Side-chain replacements in a minibinder against a DUF4442 protein

The target is a DUF4442 domain-containing protein from Bacillota, possibly one domain of it: MNIYEEKKYNFVHNCKIPYLNAAGVIPEIIEKGHVRFVLPVKDRHMNHVGIVYAGSFFVFAESAGASLIFAAYAEKKNYTPIISNVSIDYLKPAKTDLIIDMTMTAEEAAEKIAPIDERGKGRYPLDVPVYDAEGTHVATAHITYYLFADAPRL

The starting design is a 90-residue minibinder: GITKEKVEELFNELFEAALEDDDDDDDDDDDILTVLFAYQQFQSLVADKETLSDSEVASLKKLAEYFAGDDGLSPAVQALFEQLIELLSS

Modelled complex:
Amino acid sequence: MNIYEEKKYNFVHNCKIPYLNAAGVIPEIIEKGHVRFVLPVKDRHMNHVGIVYAGSFFVFAESAGASLIFAAYAEKKNYTPIISNVSIDYLKPAKTDLIIDMTMTAEEAAEKIAPIDERGKGRYPLDVPVYDAEGTHVATAHITYYLFADAPRL
Amino acid sequence: GITKEKVEELFNELFEAALEDDDDDDDDDDDILTVLFAYQQFQSLVADKETLSDSEVASLKKLAEYFAGDDGLSPAVQALFEQLIELLSS
Repeated sequence: MNIYEEKKYNFVHNCKIPYLNAAGVIPEIIEKGHVRFVLPVKDRHMNHVGIVYAGSFFVFAESAGASLIFAAYAEKKNYTPIISNVSIDYLKPAKTDLIIDMTMTAEEAAEKIAPIDERGKGRYPLDVPVYDAEGTHVATAHITYYLFADAPRL
Repeated sequence: GITKEKVEELFNELFEAALEDDDDDDDDDDDILTVLFAYQQFQSLVADKETLSDSEVASLKKLAEYFAGDDGLSPAVQALFEQLIELLSS
């Protein structure tokens, strides 16, 4: 089992964040520089008027974005992320499953990580577009991760 | 030995110091995020324990040494990481 298949397995079967586990986010693809994530929308993801609750977007997008960072760099080193800031543009109501499908080229990944490698830590902004099952762009999450490149792991 | 509670008390001071210095408007006011990272590492080591083993002390000490030497952090936060090193060396 390669490191990407192992990450995908652990995301589902060894999730250490109970709230994320309860959301039921599915990593359909995790491979080098590419993630495709699905949130199978159920009643627990809905607000009181029957559209996807704003908080469901947060949980879905941040977990997918963190997984893209893994997908981009896992063969180089472990850049352990924490979140600095999130804002979300809610563009259209959503009533279906949600989809994130993101790719990062080796060139994009190298450019974005260079300042963090230089300092040993730093901010890593990522824009995460979210689609519904009909292909409609329903939200964009603007996430600033904070990465640590060289700190000891315990 | 060295107890989880004594380390927690120093992390409380670290959080207080990091909050006092987070009023800077630059992109690198990262004291809070650094202290949070260190705290999460500590919690993952000692989740159910009351005292740290010698290997856990050694690991946490290496992390504290790294951040005590990080001149990107405020002097107050660096000094508290030095105090953590002193605790872990006792």

The site spans the target's strand residues Thr80, Ile82, Ile83, Ser84, Lys121, Arg123, Tyr146 and Phe148, its helical Arg119, and its terminal loop from Asp150 to Leu154. The binder initially faces the basic residues with aspartates, and the rest mainly with helices 2 and 3. All structures and effects described here come from computer prediction and may not reflect real binding. Every replacement is made in the binder, on the current lead, meaning the best design so far.

Design 1. If leucine 33 is changed to tyrosine and aspartate 70 to lysine, binding is predicted to be poorer. Tyr33 covers the same target residues as the leucine: Ile82, Ser84 and Tyr146. Lys70 still lies against target Lys121, but a salt bridge has become a meeting of like charges. That is a plausible cause, although the replacements are not tested separately. The starting design remains the current lead.

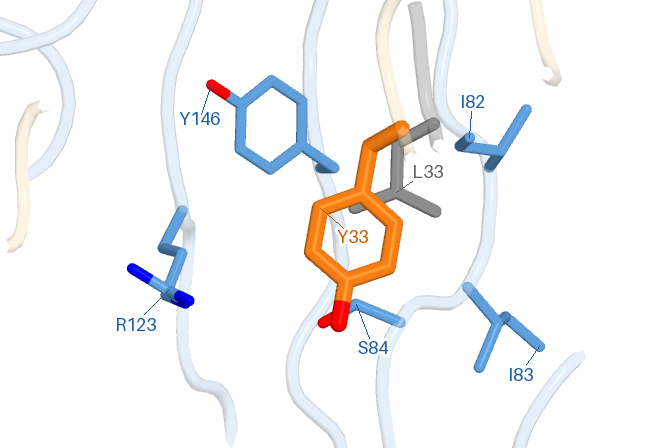
Leucine 33 to tyrosine beside target Ile82, Ser84 and Tyr146, with the old side chain gray, the new one orange and target residues blue. Throughout, dashed lines are the polar contacts of just the one model drawn; the text follows the consensus of the predictions, so the two can differ.

Design 2. Changing aspartate 28 to glutamate and phenylalanine 37 to leucine gives a large predicted regression from the current lead. Asp28 had paired with target Arg119, while Phe37 rested on target Thr80, Phe148 and Ala151. The variant cannot be placed reliably on the target, so its contacts offer no explanation. Losing the broad ring may matter, but this is only an inference. Both replacements are dropped.

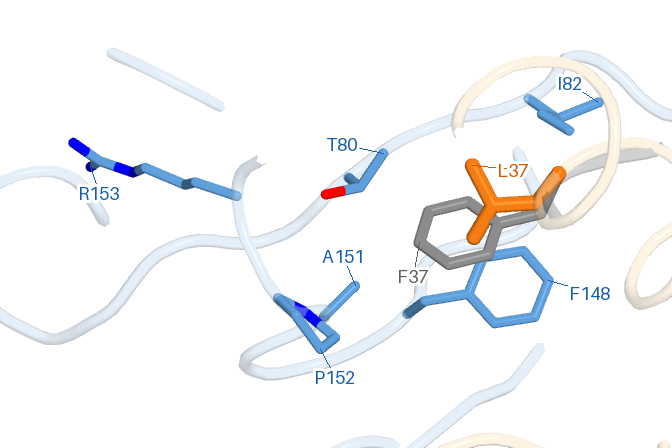
Phenylalanine 37 to leucine, shown with target Thr80, Phe148 and Ala151.

Design 3. The phenylalanine 37 to tyrosine replacement enhances predicted affinity for the target. In helix 2, the ring keeps its contacts with target Thr80, Phe148 and Ala151, and the residue now hydrogen bonds to the backbone of target Ala151 and Pro152. The added hydroxyl probably helps secure the target's loop without sacrificing nonpolar contact. This design becomes the current lead.

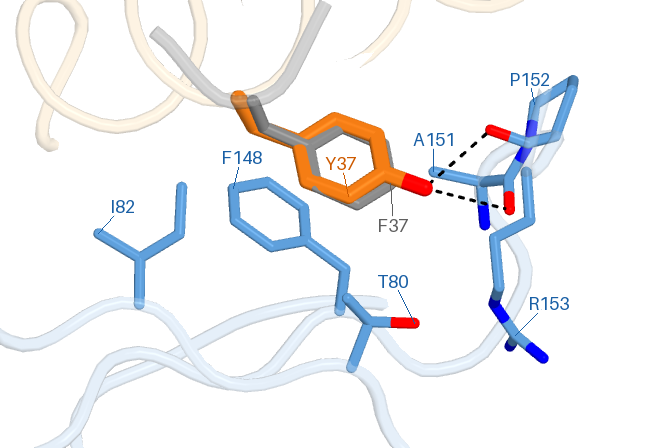
Phenylalanine 37 to tyrosine among target Thr80, Phe148, Ala151 and Pro152.

Design 4. Taken together, leucine 33 to methionine and threonine 34 to serine appear to favor binding in the model. Met33 meets the same target Ile82, Ser84 and Tyr146, while Ser34 only grazes target Phe148, which the threonine lay against. Nearby, binder Asp28 and Asp29 gain salt bridges to target Arg123, and binder Asp30 switches from that arginine to Arg119. A flexible methionine and a smaller neighbor may let the helix settle differently. Both are carried forward.

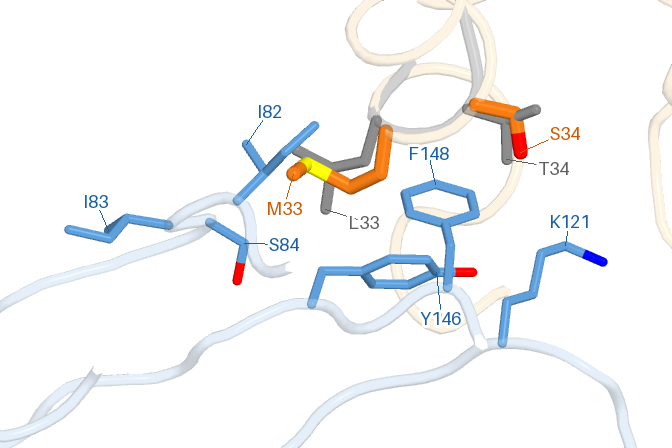
Leucine 33 to methionine and threonine 34 to serine, with target Ile82, Ser84, Lys121, Tyr146 and Phe148.

Design 5. If aspartate 29 becomes isoleucine, glutamine 40 methionine and glycine 72 serine, binding is expected to be better. Ile29 trades a salt bridge with target Arg123 for nonpolar contact with that residue and Tyr146. Met40 settles on target Ile82, which the glutamine hardly reached, and Ser72, in a loop, adds a hydrogen bond to target Lys121. Any of these could contribute, and all three enter the current lead.

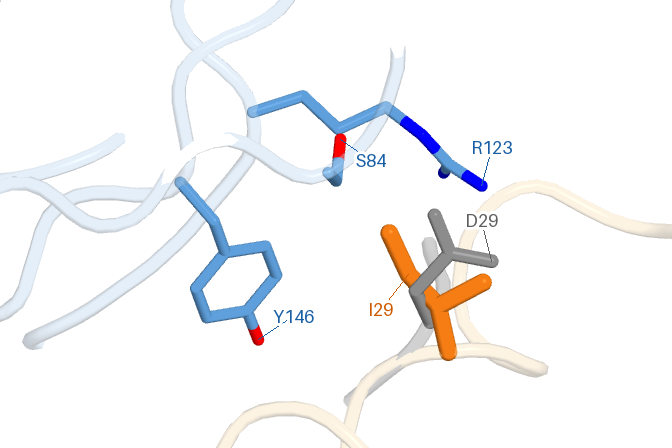
Aspartate 29 to isoleucine beside target Arg123 and Tyr146.

Design 6. Changing tyrosine 66 to glutamine is a predicted step back from the current lead. From helix 3, the tyrosine lay along target Asp150, Ala151 and Pro152, whereas glutamine finds no lasting partner. Binder Tyr37 also loses its hydrogen bond to target Ala151 and its contact with Pro152. The ring at 66 therefore seems to hold the loop where Tyr37 can engage it. Tyr66 stays.

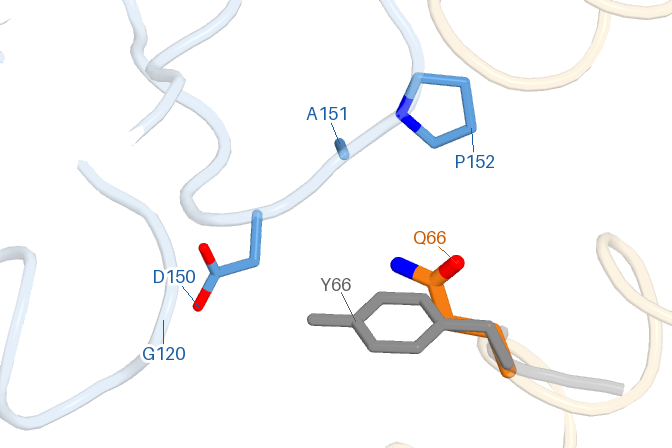
Tyrosine 66 to glutamine next to target Asp150, Ala151 and Pro152.

Design 7. The replacements aspartate 25 to tyrosine and aspartate 27 to glutamine are about neutral for predicted affinity. Tyr25 gains contact with target Arg123, while Gln27 loses the aspartate's faint contact with it. Both sit in an aspartate-rich loop that may be too mobile for one new contact to count for much. Neither is kept.

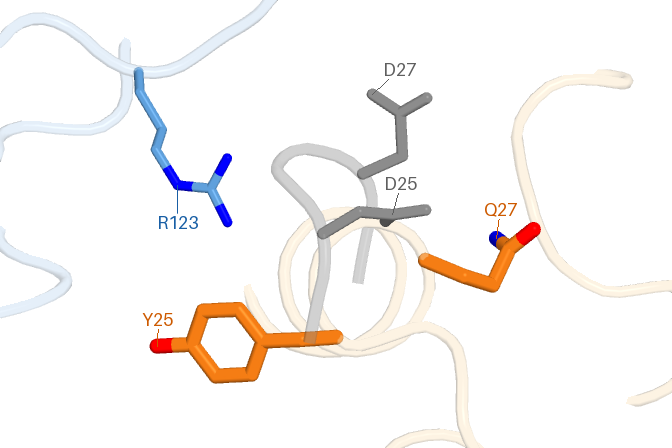
Aspartate 25 to tyrosine and aspartate 27 to glutamine near target Arg123, with the old binder laid onto the new pose.

Design 8. As a pair, tyrosine 37 to methionine and leucine 63 to isoleucine appear to disfavor binding in the prediction. Met37 reaches target Thr80, Phe148 and Leu154, but has no hydroxyl, and the backbone hydrogen bonds to Ala151 and Pro152 vanish. Ile63 only brushes target Pro152, where leucine covered both Pro152 and Leu154. Retaining hydrophobic character is apparently not enough here, and the current lead is unchanged.

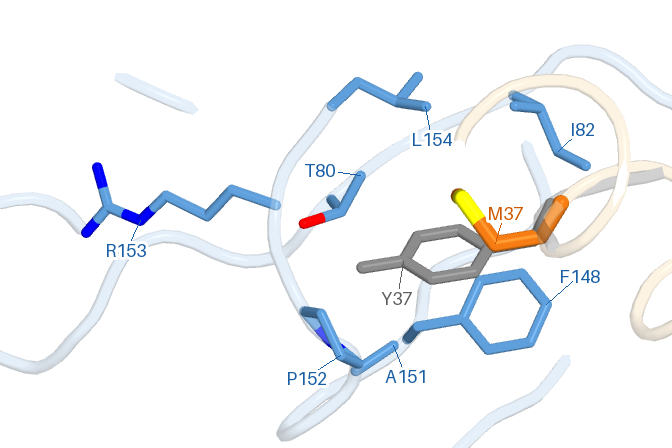
Tyrosine 37 to methionine among target Thr80, Phe148, Ala151, Pro152 and Leu154.

Design 9. If leucine 45 and leucine 63 both change to methionine and tyrosine 66 to arginine, binding is likely to be poorer, according to the model. Neither methionine maintains the leucines' contact with target Leu154. Arg66 hydrogen bonds to the backbone of target Gly120 and Ala149, but leaves the stretch from Asp150 to Pro152, and binder Tyr37 again loses part of its hold there. The new polar bonds seem not to repay the lost packing. All three are discarded.

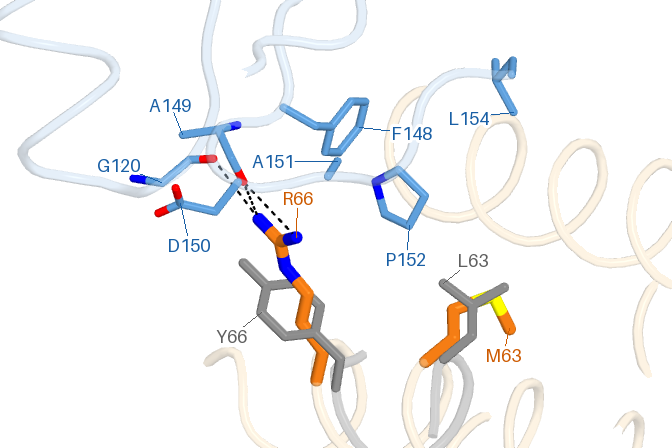
Tyrosine 66 to arginine and leucine 63 to methionine, with target Gly120, Ala149, Pro152 and Leu154.

Design 10. Changing leucine 36 to arginine and leucine 45 to glycine yields a predicted improvement on the current lead. Arg36 exchanges nonpolar contact with target Ile82 for a hydrogen bond to the backbone of Ile83, a reach that suits its long side chain. Gly45 nearly loses target Leu154, but binder Ser59 now meets that residue, and binder Asp27 gains a backbone hydrogen bond to target Arg123. The credit cannot be divided, though a large side chain at 45 looks dispensable. Both are carried forward.

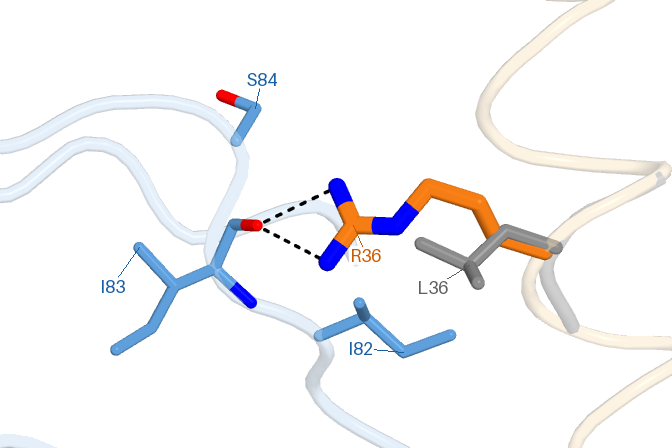
Leucine 36 to arginine beside target Ile82, Ile83 and Ser84.

Design 11. The phenylalanine 67 to tyrosine replacement reduces predicted affinity. Either ring lies against target Phe148 from helix 3, and the backbone hydrogen bond to target Arg123 merely moves from binder Asp27 to Asp26, so the contacts do not explain the loss. Unlike at position 37, the hydroxyl finds no partner on the target, and burying it may carry a cost. Phe67 stays.

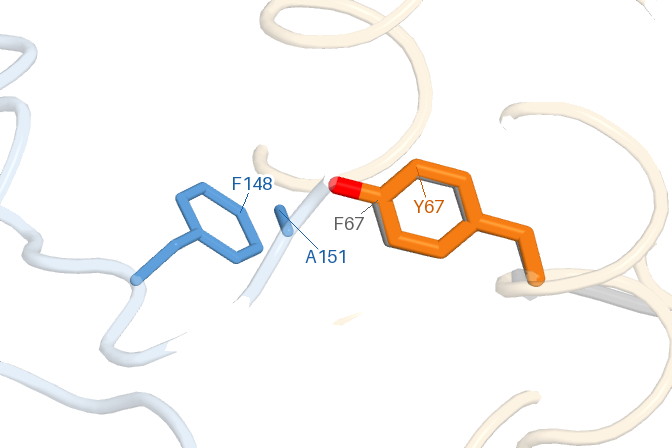
Phenylalanine 67 to tyrosine near target Phe148 and Ala151.

Design 12. Taken together, serine 44 to lysine and serine 59 to lysine appear binding-neutral in the model. Lys44 just skims target Arg153 and Leu154, and Lys59 contacts Leu154 as the serine did. Neither forms a salt bridge, which suggests that their charges point mostly into solvent. The current lead keeps both serines.

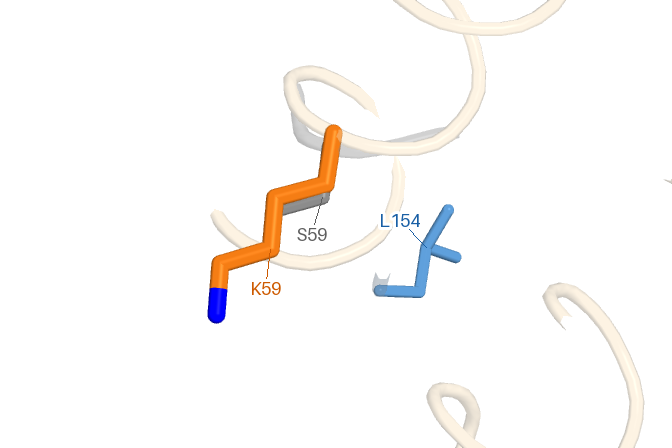
Serine 59 to lysine beside target Leu154.

Design 13. If tyrosine 37 becomes glutamine, methionine 40 alanine and leucine 60 isoleucine, binding is expected to be poorer. Gln37 still meets target Ile82 and Phe148 but, despite being polar, does not reproduce the tyrosine's backbone hydrogen bonds. Ala40 falls short of target Ile82, and Ile60 largely withdraws from target Leu154. Each thins the interface, so none can be blamed alone, and none is kept.

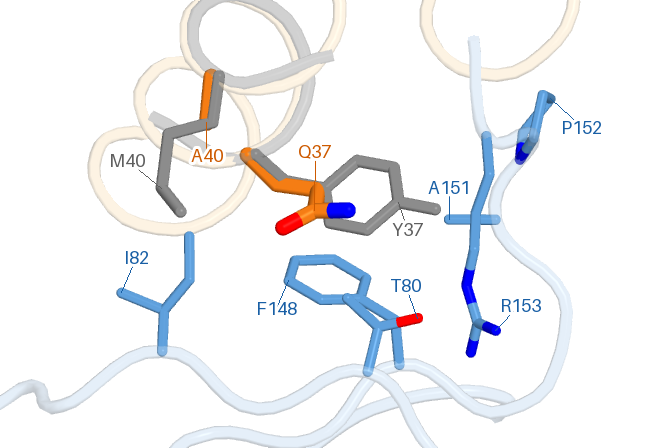
Tyrosine 37 to glutamine and methionine 40 to alanine, with target Ile82, Phe148, Ala151 and Pro152.

Design 14. Changing phenylalanine 42 to tyrosine and leucine 63 to aspartate produces a predicted regression. Position 42 had only marginal contact with target Leu154 and now has none that persists. Asp63 scarcely reaches target Pro152 and leaves Leu154, while binder Tyr37 loses its bond to target Ala151. A short, charged side chain facing a nonpolar patch is the likelier problem. The current lead stands.

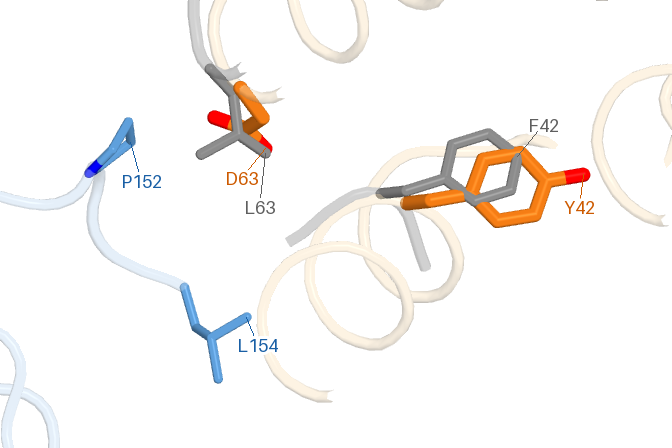
Leucine 63 to aspartate and phenylalanine 42 to tyrosine, with target Pro152 and Leu154.

Design 15. The replacements serine 59 to lysine and proline 75 to glutamate leave predicted affinity about the same. Lys59 again preserves contact with target Leu154, and position 75, in helix 4, stays clear of the target with either residue. Together with design 12, this suggests that position 59 accepts a small or a long polar side chain. Neither is adopted.

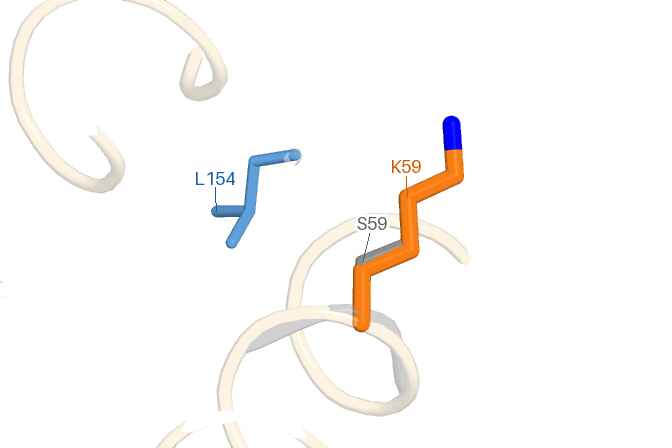
Serine 59 to lysine, shown with target Leu154.

Design 16. In combination, methionine 33 to leucine and aspartate 70 to valine appear to disfavor binding strongly in the prediction. Leu33 keeps the contacts with target Ile82, Ser84 and Tyr146, but Val70 cannot form the salt bridge to target Lys121. Binder Ile29 also lifts away from target Arg123 and Tyr146. As in design 1, suspicion falls on the lost charge pair, though position 33 changes in both cases. Met33 and Asp70 stay.

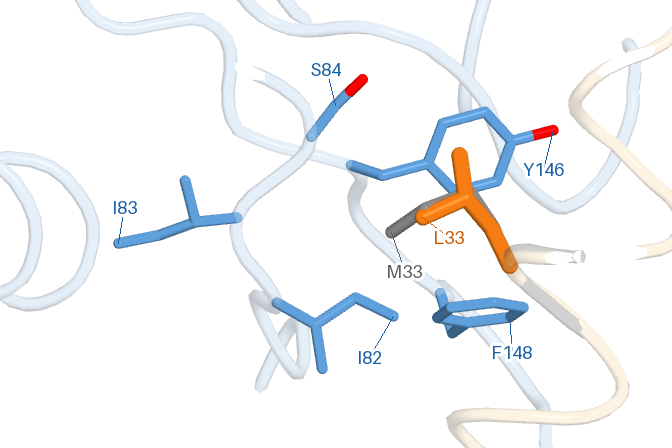
Methionine 33 to leucine against target Ile82, Ser84 and Tyr146.

Design 17. If lysine 62 is changed to isoleucine, binding is predicted to be comparable. From helix 3, isoleucine makes fuller contact with target Pro152 than the lysine did. Binder Tyr37, Leu63 and Tyr66 already surround that proline, so further cover may add little. The replacement is not kept.

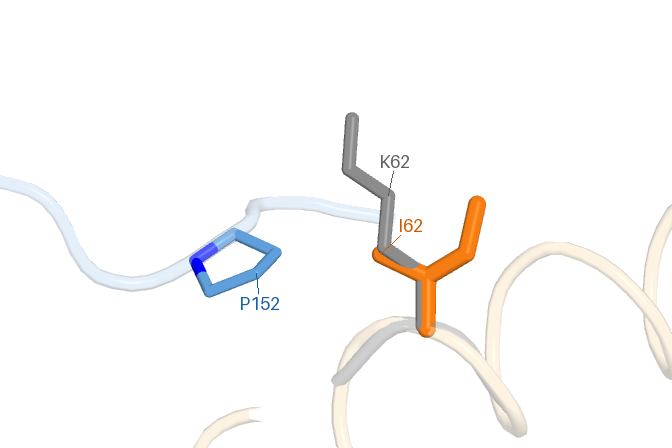
Lysine 62 to isoleucine beside target Pro152.

The best overall is design 10, which has a confidently modelled interface and is predicted to bind far better than the start. It carries Ile29, Met33, Ser34, Arg36, Tyr37, Met40, Gly45 and Ser72.

Its sequence is: GITKEKVEELFNELFEAALEDDDDDDDDIDDIMSVRYAYMQFQSGVADKETLSDSEVASLKKLAEYFAGDDSLSPAVQALFEQLIELLSS

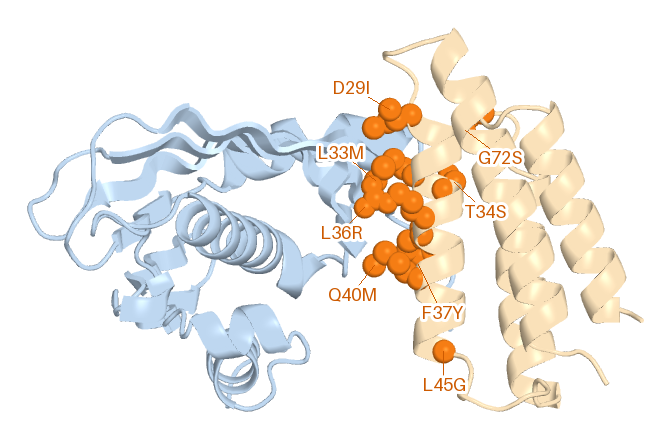
The final complex, with the target pale blue, the binder pale orange and side chains that differ from the start as orange spheres.

The predictions favor a binder that covers the target's strands while holding its terminal loop. The clearest preference is for tyrosine at binder position 37, which rests on target Thr80, Ile82 and Phe148 and hydrogen bonds to the backbone of Ala151 and Pro152. Binder Tyr66 supports the same loop, and binder Phe67 suits target Phe148 better without a hydroxyl. Binder Leu60, Leu63 and Gln41 hold target Leu154, the glutamine through a backbone hydrogen bond.

Along the strands, the predictions favor nonpolar Ile29, Met33 and Met40 on the binder, with Arg36 reaching the backbone of target Ile83, although each arrived alongside other replacements. The target's basic patch is best met by binder Asp30 at Arg119, and by binder Asp70 and Ser72 at Lys121.

The models argue against losing the ring at binder position 37 or 66 and, less directly, against replacing Leu63 or removing the negative charge at 70. Extra contacts at the margins, from binder positions 25, 44 or 62, bring no clear predicted gain.